# Mutations in a nanobody designed against a PemK-like toxin

The target is a PemK-like, MazF-like toxin of a type II toxin-antitoxin system from Acetobacteraceae.

Target sequence: MRAVFEPGTVLHYPYLWHWQDAQGETEGRKDRPVAVAVLFVGRDGQDYVLLLPLTTQKPAEGRQAIEIPATEKPRAALDQNRSQWLMLDEYNLDPVKGSYYLRQSAVTGQFSKAFMQTVLEQFRSLFPQARRVARHP

Starting nanobody, numbered sequentially along the chain: QVQLVESGGGMVQPGGSLRLSCAASGFTFSDYDMSWVRRAPGKGPEWVSYILWISDLKLYADSVKGRFTISRDNAKNTLYLQMNSLKPEDTALYYCARHNEDGGTPAYWGQGTQVTVSS

The predicted pose of the binder on its target:
Amino acid sequence: MRAVFEPGTVLHYPYLWHWQDAQGETEGRKDRPVAVAVLFVGRDGQDYVLLLPLTTQKPAEGRQAIEIPATEKPRAALDQNRSQWLMLDEYNLDPVKGSYYLRQSAVTGQFSKAFMQTVLEQFRSLFPQARRVARHP
Amino acid sequence: QVQLVESGGGMVQPGGSLRLSCAASGFTFSDYDMSWVRRAPGKGPEWVSYILWISDLKLYADSVKGRFTISRDNAKNTLYLQMNSLKPEDTALYYCARHNEDGGTPAYWGQGTQVTVSS
Repeated sequence: MRAVFEPGTVLHYPYLWHWQDAQGETEGRKDRPVAVAVLFVGRDGQDYVLLLPLTTQKPAEGRQAIEIPATEKPRAALDQNRSQWLMLDEYNLDPVKGSYYLRQSAVTGQFSKAFMQTVLEQFRSLFPQARRVARHP
Repeated sequence: QVQLVESGGGMVQPGGSLRLSCAASGFTFSDYDMSWVRRAPGKGPEWVSYILWISDLKLYADSVKGRFTISRDNAKNTLYLQMNSLKPEDTALYYCARHNEDGGTPAYWGQGTQVTVSS
């Protein structure tokens, strides 16, 4: 189970944007591609993932994102003809075991290690300010 | 009411060590991510280190990685920063800071404790 959700894994997920959570939404409006940024073990002994959302909408001014290189799109089963961004200033947090939303069957691909190194360097510097939506109970 | 009280600062020679403590009260300490933030004279806040509420996952600014260690004792409601191999550029007022449940920049800060690294 852990090996399926390693950093760089791309899957479809009912991502809940921070603004939606702040308004009381709980389910996410639709599945969208997300990337696993971090996999870690919590104090309860369970595995958790930090999930970053992908979007085809150009990020608004002030948002932190990295545009996905064209060479990475086939690896992640993404549309080659559309610009896409990985948002770095918010994430969903979900336990791996027993998650209602996280499904192994929804995995579509994986970003390269080189691209993920770039992503994680930027995300680490932004993480102290990033917004979190916890999806675990 | 949220209170964060830092201590353990002082003067130390380059290469020395200090251990900062932050006593937390007025909230359930174990439910919150915590950070150390520093402010050198004439400069804005610089994030130093971060510790998640749910794990021992710890993050450090590149300038302190390998020299500083953040830790927390949830039973004592206390956050720590062990600072080794101190350099003059580490001179700053060090703040304990609590993040909100949804993350973001810290909402609550202590008064700070001064660290001065000088020959």

All structures and effects on binding described here are computed, not measured.

## Round 1: L52Y/W53F

The paired CDR2 mutations L52Y/W53F make the nanobody more likely to bind, by the model. The original L52 lies against the target's F40 and F127. Tyrosine keeps both contacts, reaches target Y91 and R132, and forms a hydrogen bond with Y91. F53 retains the tryptophan's backbone hydrogen bond to target R43 and its contact with R132, while adding L93.

A ring with a polar tip plausibly suits this largely aromatic patch, although the round does not separate the two mutations. Both are carried forward.

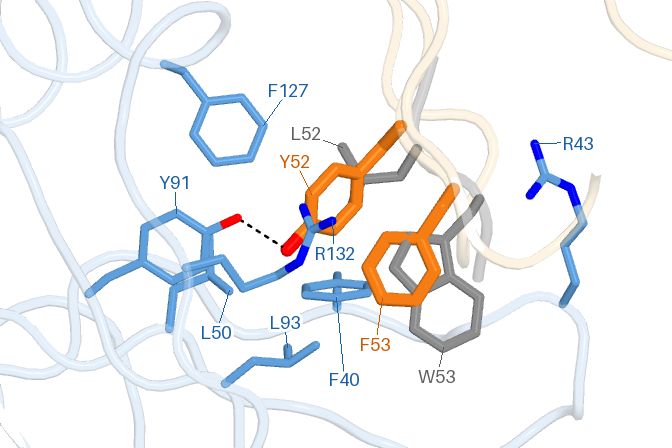
L52Y/W53F near target F40, Y91, L93, F127 and R132, with old side chains in gray, new ones in orange and target residues in blue. Dashes in these pictures mark polar contacts in a single prediction; a bond that most other predictions lack is treated as absent in the text.

## Round 2: H99W

H99W, in CDR3, is predicted to be very harmful relative to the best design so far. H99 forms a hydrogen bond with the backbone of target P128. With tryptophan, the nanobody cannot be placed reliably on the target, so its new contacts are unknown. The larger ring may not fit where histidine makes this bond.

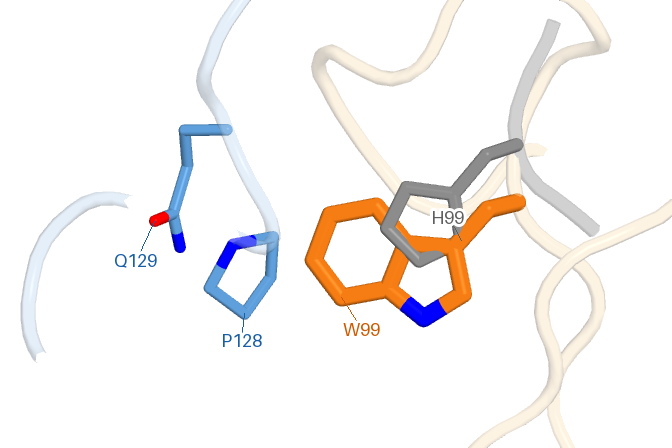
H99W beside target P128 and Q129.

## Round 3: S55Y

With S55Y in CDR2, the design is far less likely to bind, by the model. S55 rests on target F40 and makes a backbone hydrogen bond to target R43. The variant yields no dependable bound structure, but one possibility is that tyrosine crowds a position where the loop runs close to the target.

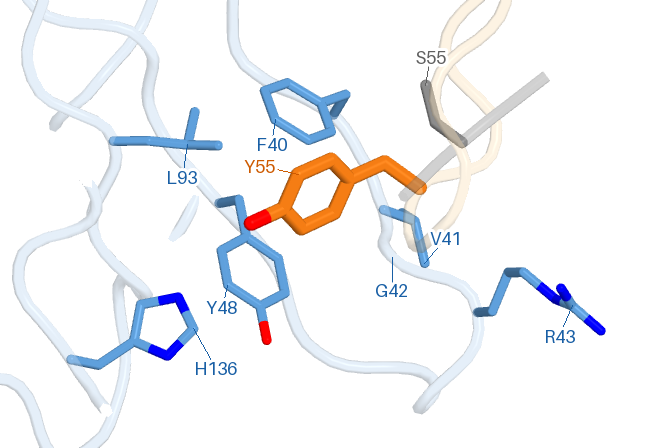
S55Y with the surrounding target residues, including F40, G42, R43 and Y48.

## Round 4: N100W/D102Y

The CDR3 pair N100W/D102Y is predicted to be strongly harmful. N100 only grazes the target's R131 and R132. D102 is much more engaged: it touches and hydrogen-bonds to target H18, forms a salt bridge with R131, and pairs its backbone with that of R132.

The modelled complex is too uncertain to interpret. Losing the aspartate's charge and adding two bulky rings could each contribute.

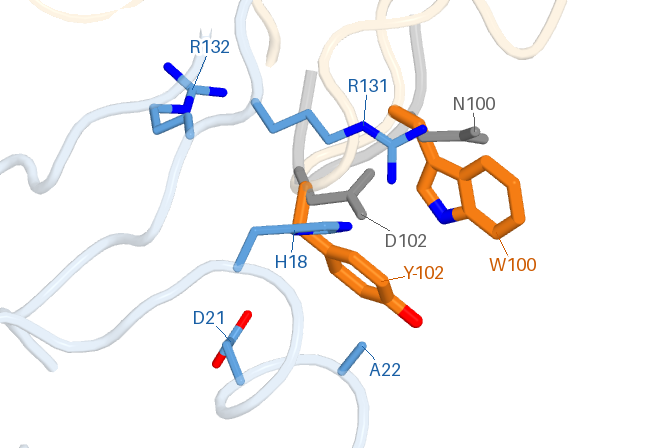
N100W/D102Y near target H18, D21, A22, R131 and R132.

## Round 5: H99Q

H99Q leaves the nanobody much less likely to bind, by the model. Glutamine could in principle replace the hydrogen bond from this CDR3 histidine to the backbone of target P128, yet no trustworthy binding arrangement emerges. Because both a flexible amide and a large ring fare badly, bulk alone is an insufficient explanation. The position may depend on histidine's particular geometry.

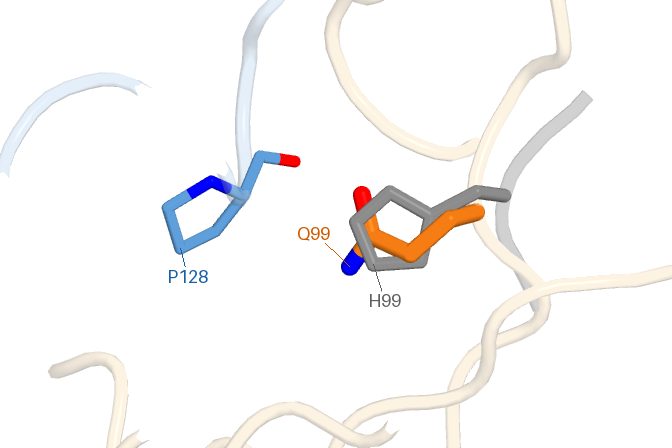
H99Q beside target P128, with the variant laid onto the earlier design's pose.

## Round 6: D102T

D102T, in CDR3, is predicted to be harmful. Threonine preserves the backbone pairing with target R132 but gives up the salt bridge to R131 and the interactions with H18. A new contact between the nanobody's H99 and target P128 does not compensate. The result suggests that the carboxylate matters beside the target's arginine and histidine.

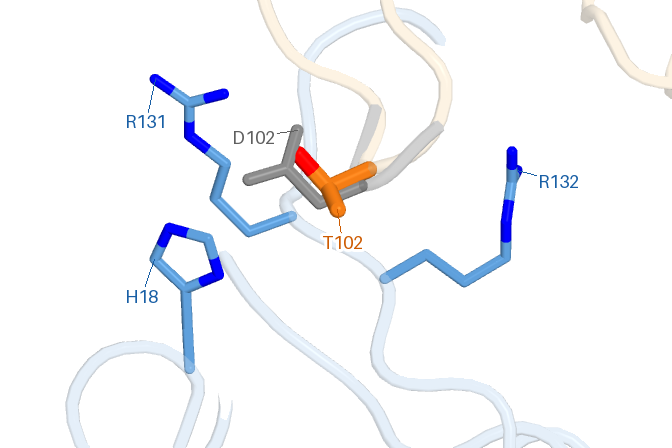
D102T with target H18, R131 and R132.

## Round 7: D102Y

On its own, D102Y makes binding far less likely, by the model. Tyrosine still touches target H18 and keeps the backbone bond to R132, but the hydrogen bond to H18 and the salt bridge to R131 disappear. Elsewhere, framework residue W47 loses contact with target P128, and the nanobody's G104 loses its backbone pairing with target A130.

These wider losses suggest that the ring displaces the loop, which could explain why it costs more than threonine. D102Y is thus damaging even without the N100W of round 4.

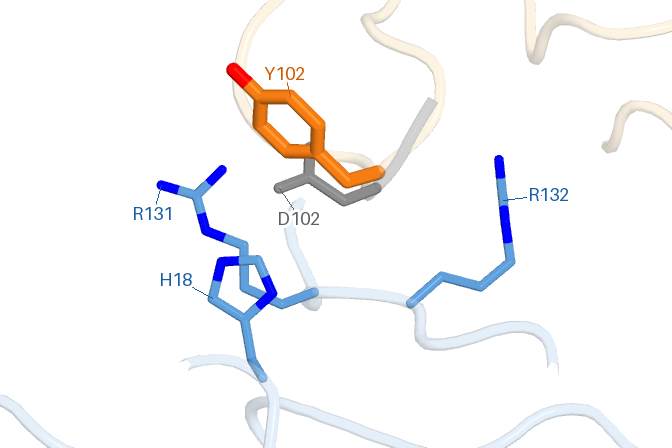
D102Y with target H18, R131 and R132.

## Round 8: I54Q

The CDR2 mutation I54Q is predicted to be very harmful. I54 sits against target F40 and Y48 and pairs its backbone with that of R43. Glutamine keeps all of this, touches target G42 and adds a hydrogen bond to Y48. A close approach of like charges, between nanobody K65 and target R124, also disappears.

The contacts do not explain the outcome. Burying a polar amide against aromatic rings may cost more than the new bond returns.

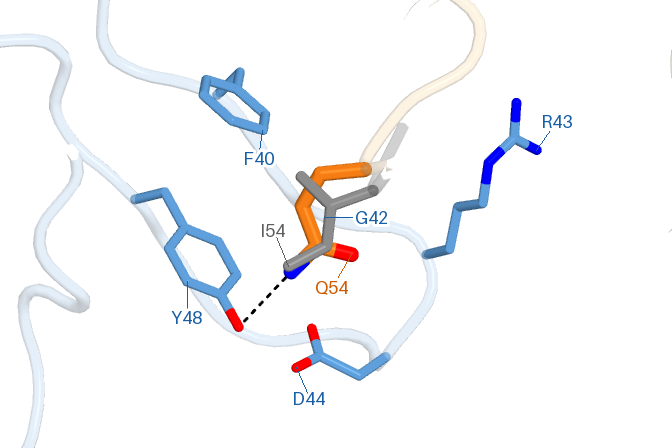
I54Q among target F40, G42, R43, D44 and Y48.

## Round 9: Y52W/S55T

Combining Y52W/S55T in CDR2 gives a design that is less likely to bind, by the model. W52 keeps contact with target F40, Y91 and F127 and reaches L50 and L93, but loses the hydrogen bond to Y91 and the contact with R132. T55 makes the same contacts as serine. The nanobody's F53 also parts from target L93, and its R72 stops packing against target R43.

The larger ring may trade away a useful polar bond, but the threonine's extra methyl group could share the blame.

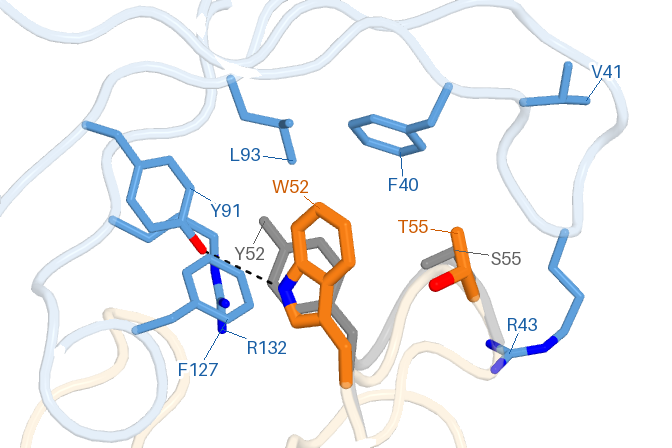
Y52W/S55T near target F40, R43, Y91, L93, F127 and R132.

## Round 10: Y52L/N100D

Y52L/N100D, which restores the starting leucine in CDR2 and adds an acid to CDR3, is predicted to be harmful. L52 retains target F40 and F127 but no longer reaches Y91 or R132. D100, like asparagine, only brushes target R131 and R132. Elsewhere, nanobody L57 gains contact with target F40, while target P128 gains the nanobody's H99 and loses its L59.

The outcome fits a useful role for Y52, though an effect of N100D cannot be excluded.

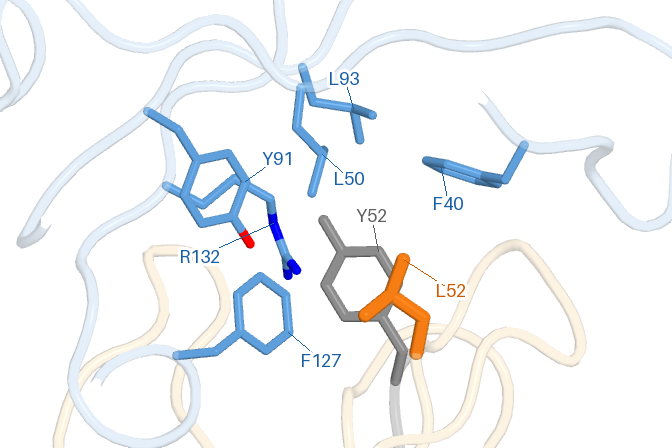
Y52L with target F40, L50, Y91, L93, F127 and R132.

## Round 11: E101K

E101K, in CDR3, is predicted to be helpful, and it joins L52Y/W53F in the best design so far. Glutamate and lysine make the same backbone hydrogen bond to target R132, and neither shows a side-chain contact.

The like-charge approach between nanobody K65 and target R124 is gone, but that also happens with I54Q. The contacts therefore leave the gain unexplained, and simple charge matching would not suggest a lysine near these arginines.

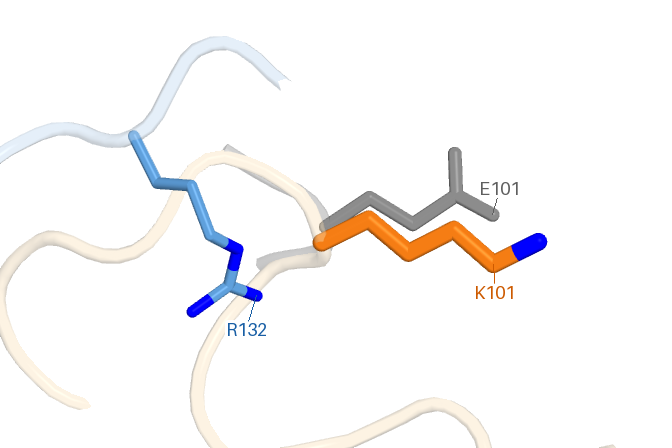
E101K beside target R132.

## Round 12: D102G

By the model, D102G makes the updated design less likely to bind. Glycine maintains the backbone pairing with target R132 but has no side chain to engage H18 or R131. Small, medium and large replacements all fall short here, which points to the aspartate's own chemistry as the missing feature.

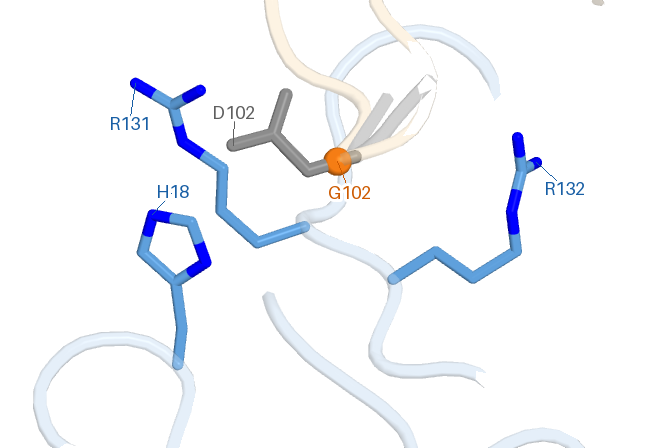
D102G with target H18, R131 and R132.

## Round 13: L59V

The nanobody is more likely to bind with L59V in CDR2, by the model, and the mutation is kept. L59 touches target R124, F127 and P128. The shorter valine retains R124 and P128 and releases F127, while nanobody L57 gains a contact with target V38. A smaller hydrophobic side chain may let this stretch settle more comfortably against the target.

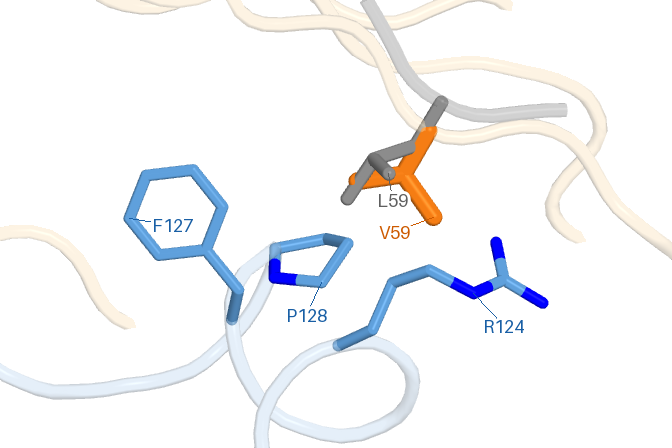
L59V against target R124, F127 and P128.

## Round 14: D31P/Y50L

D31P/Y50L, spanning CDR1 and CDR2, is predicted to be harmful. D31 has no consistent contact with the target, and proline only skims target R132. L50 meets the same target residues as tyrosine, F127 and P128.

Nearby nanobody residues rearrange: I54 loses target L93, L57 loses V38, V59 exchanges P128 for F127, and Y52 gains a backbone hydrogen bond to R43. Either the loss of the broad ring or proline's constraint on CDR1 could be responsible.

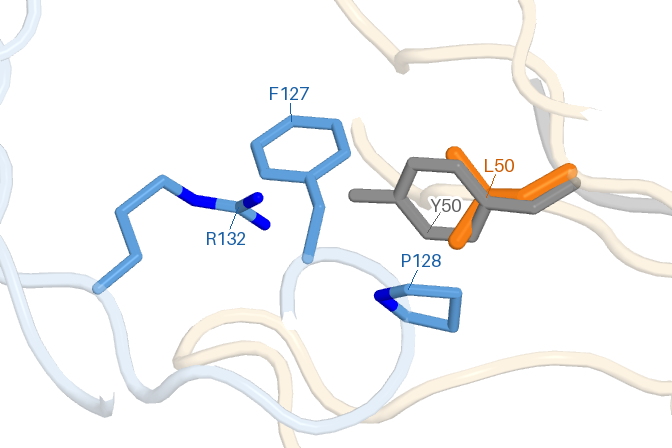
Y50L near target F127, P128 and R132.

## Round 15: V59L/T105R

V59L/T105R is less likely to bind than the best design so far, by the model. Leucine regains target F127, and nanobody L57 loses target V38, reversing the changes of round 13. In CDR3, R105 lies against target Q129, which threonine scarcely reaches. Undoing L59V could account for the decline, so the arginine's own effect is unresolved.

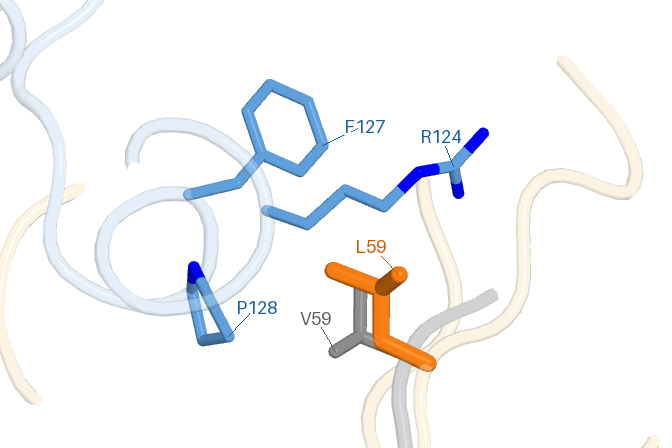
V59L against target R124, F127 and P128.

## The resulting design: L52Y/W53F/L59V/E101K

The best design overall comes from round 13 and carries L52Y/W53F/L59V/E101K. By the model, it is far more likely to bind than the starting nanobody, and its interface is predicted with confidence.

Final sequence: QVQLVESGGGMVQPGGSLRLSCAASGFTFSDYDMSWVRRAPGKGPEWVSYIYFISDLKVYADSVKGRFTISRDNAKNTLYLQMNSLKPEDTALYYCARHNKDGGTPAYWGQGTQVTVSS

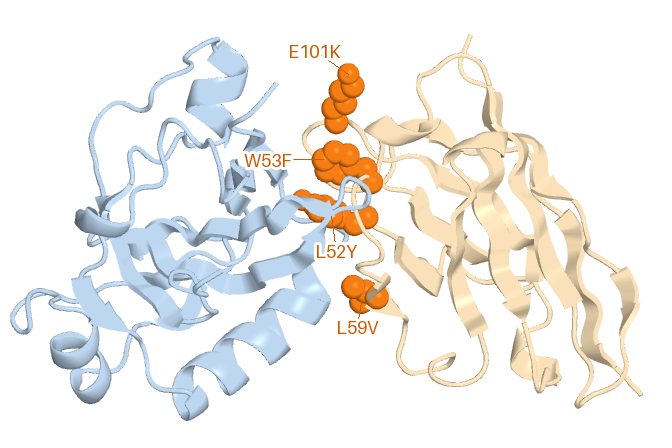
The final complex, with the target in pale blue, the nanobody in pale orange and the side chains that differ from the start as orange spheres.

## What the target wants from a binder

The predictions favor a largely hydrophobic CDR2 over the target's F40, L93, F127 and P128. The preferred combination has tyrosine at 52, bonding to target Y91, aromatic rings at 50 and 53, isoleucine at 54, a small serine at 55 and a compact valine at 59.

In CDR3, they favor H99 for the backbone of target P128 and D102 for target H18 and R131, alongside backbone bonds to target A130 and R132. Lysine is preferred over glutamate at 101. The nanobody's D33 and D56 form salt bridges with target R132 and R43, respectively, though no round tests them.

The predictions argue against replacing H99 or D102, placing a bulky ring at 55, 99 or 102, or trading the hydrophobic I54 for a polar amide, even one that adds a hydrogen bond.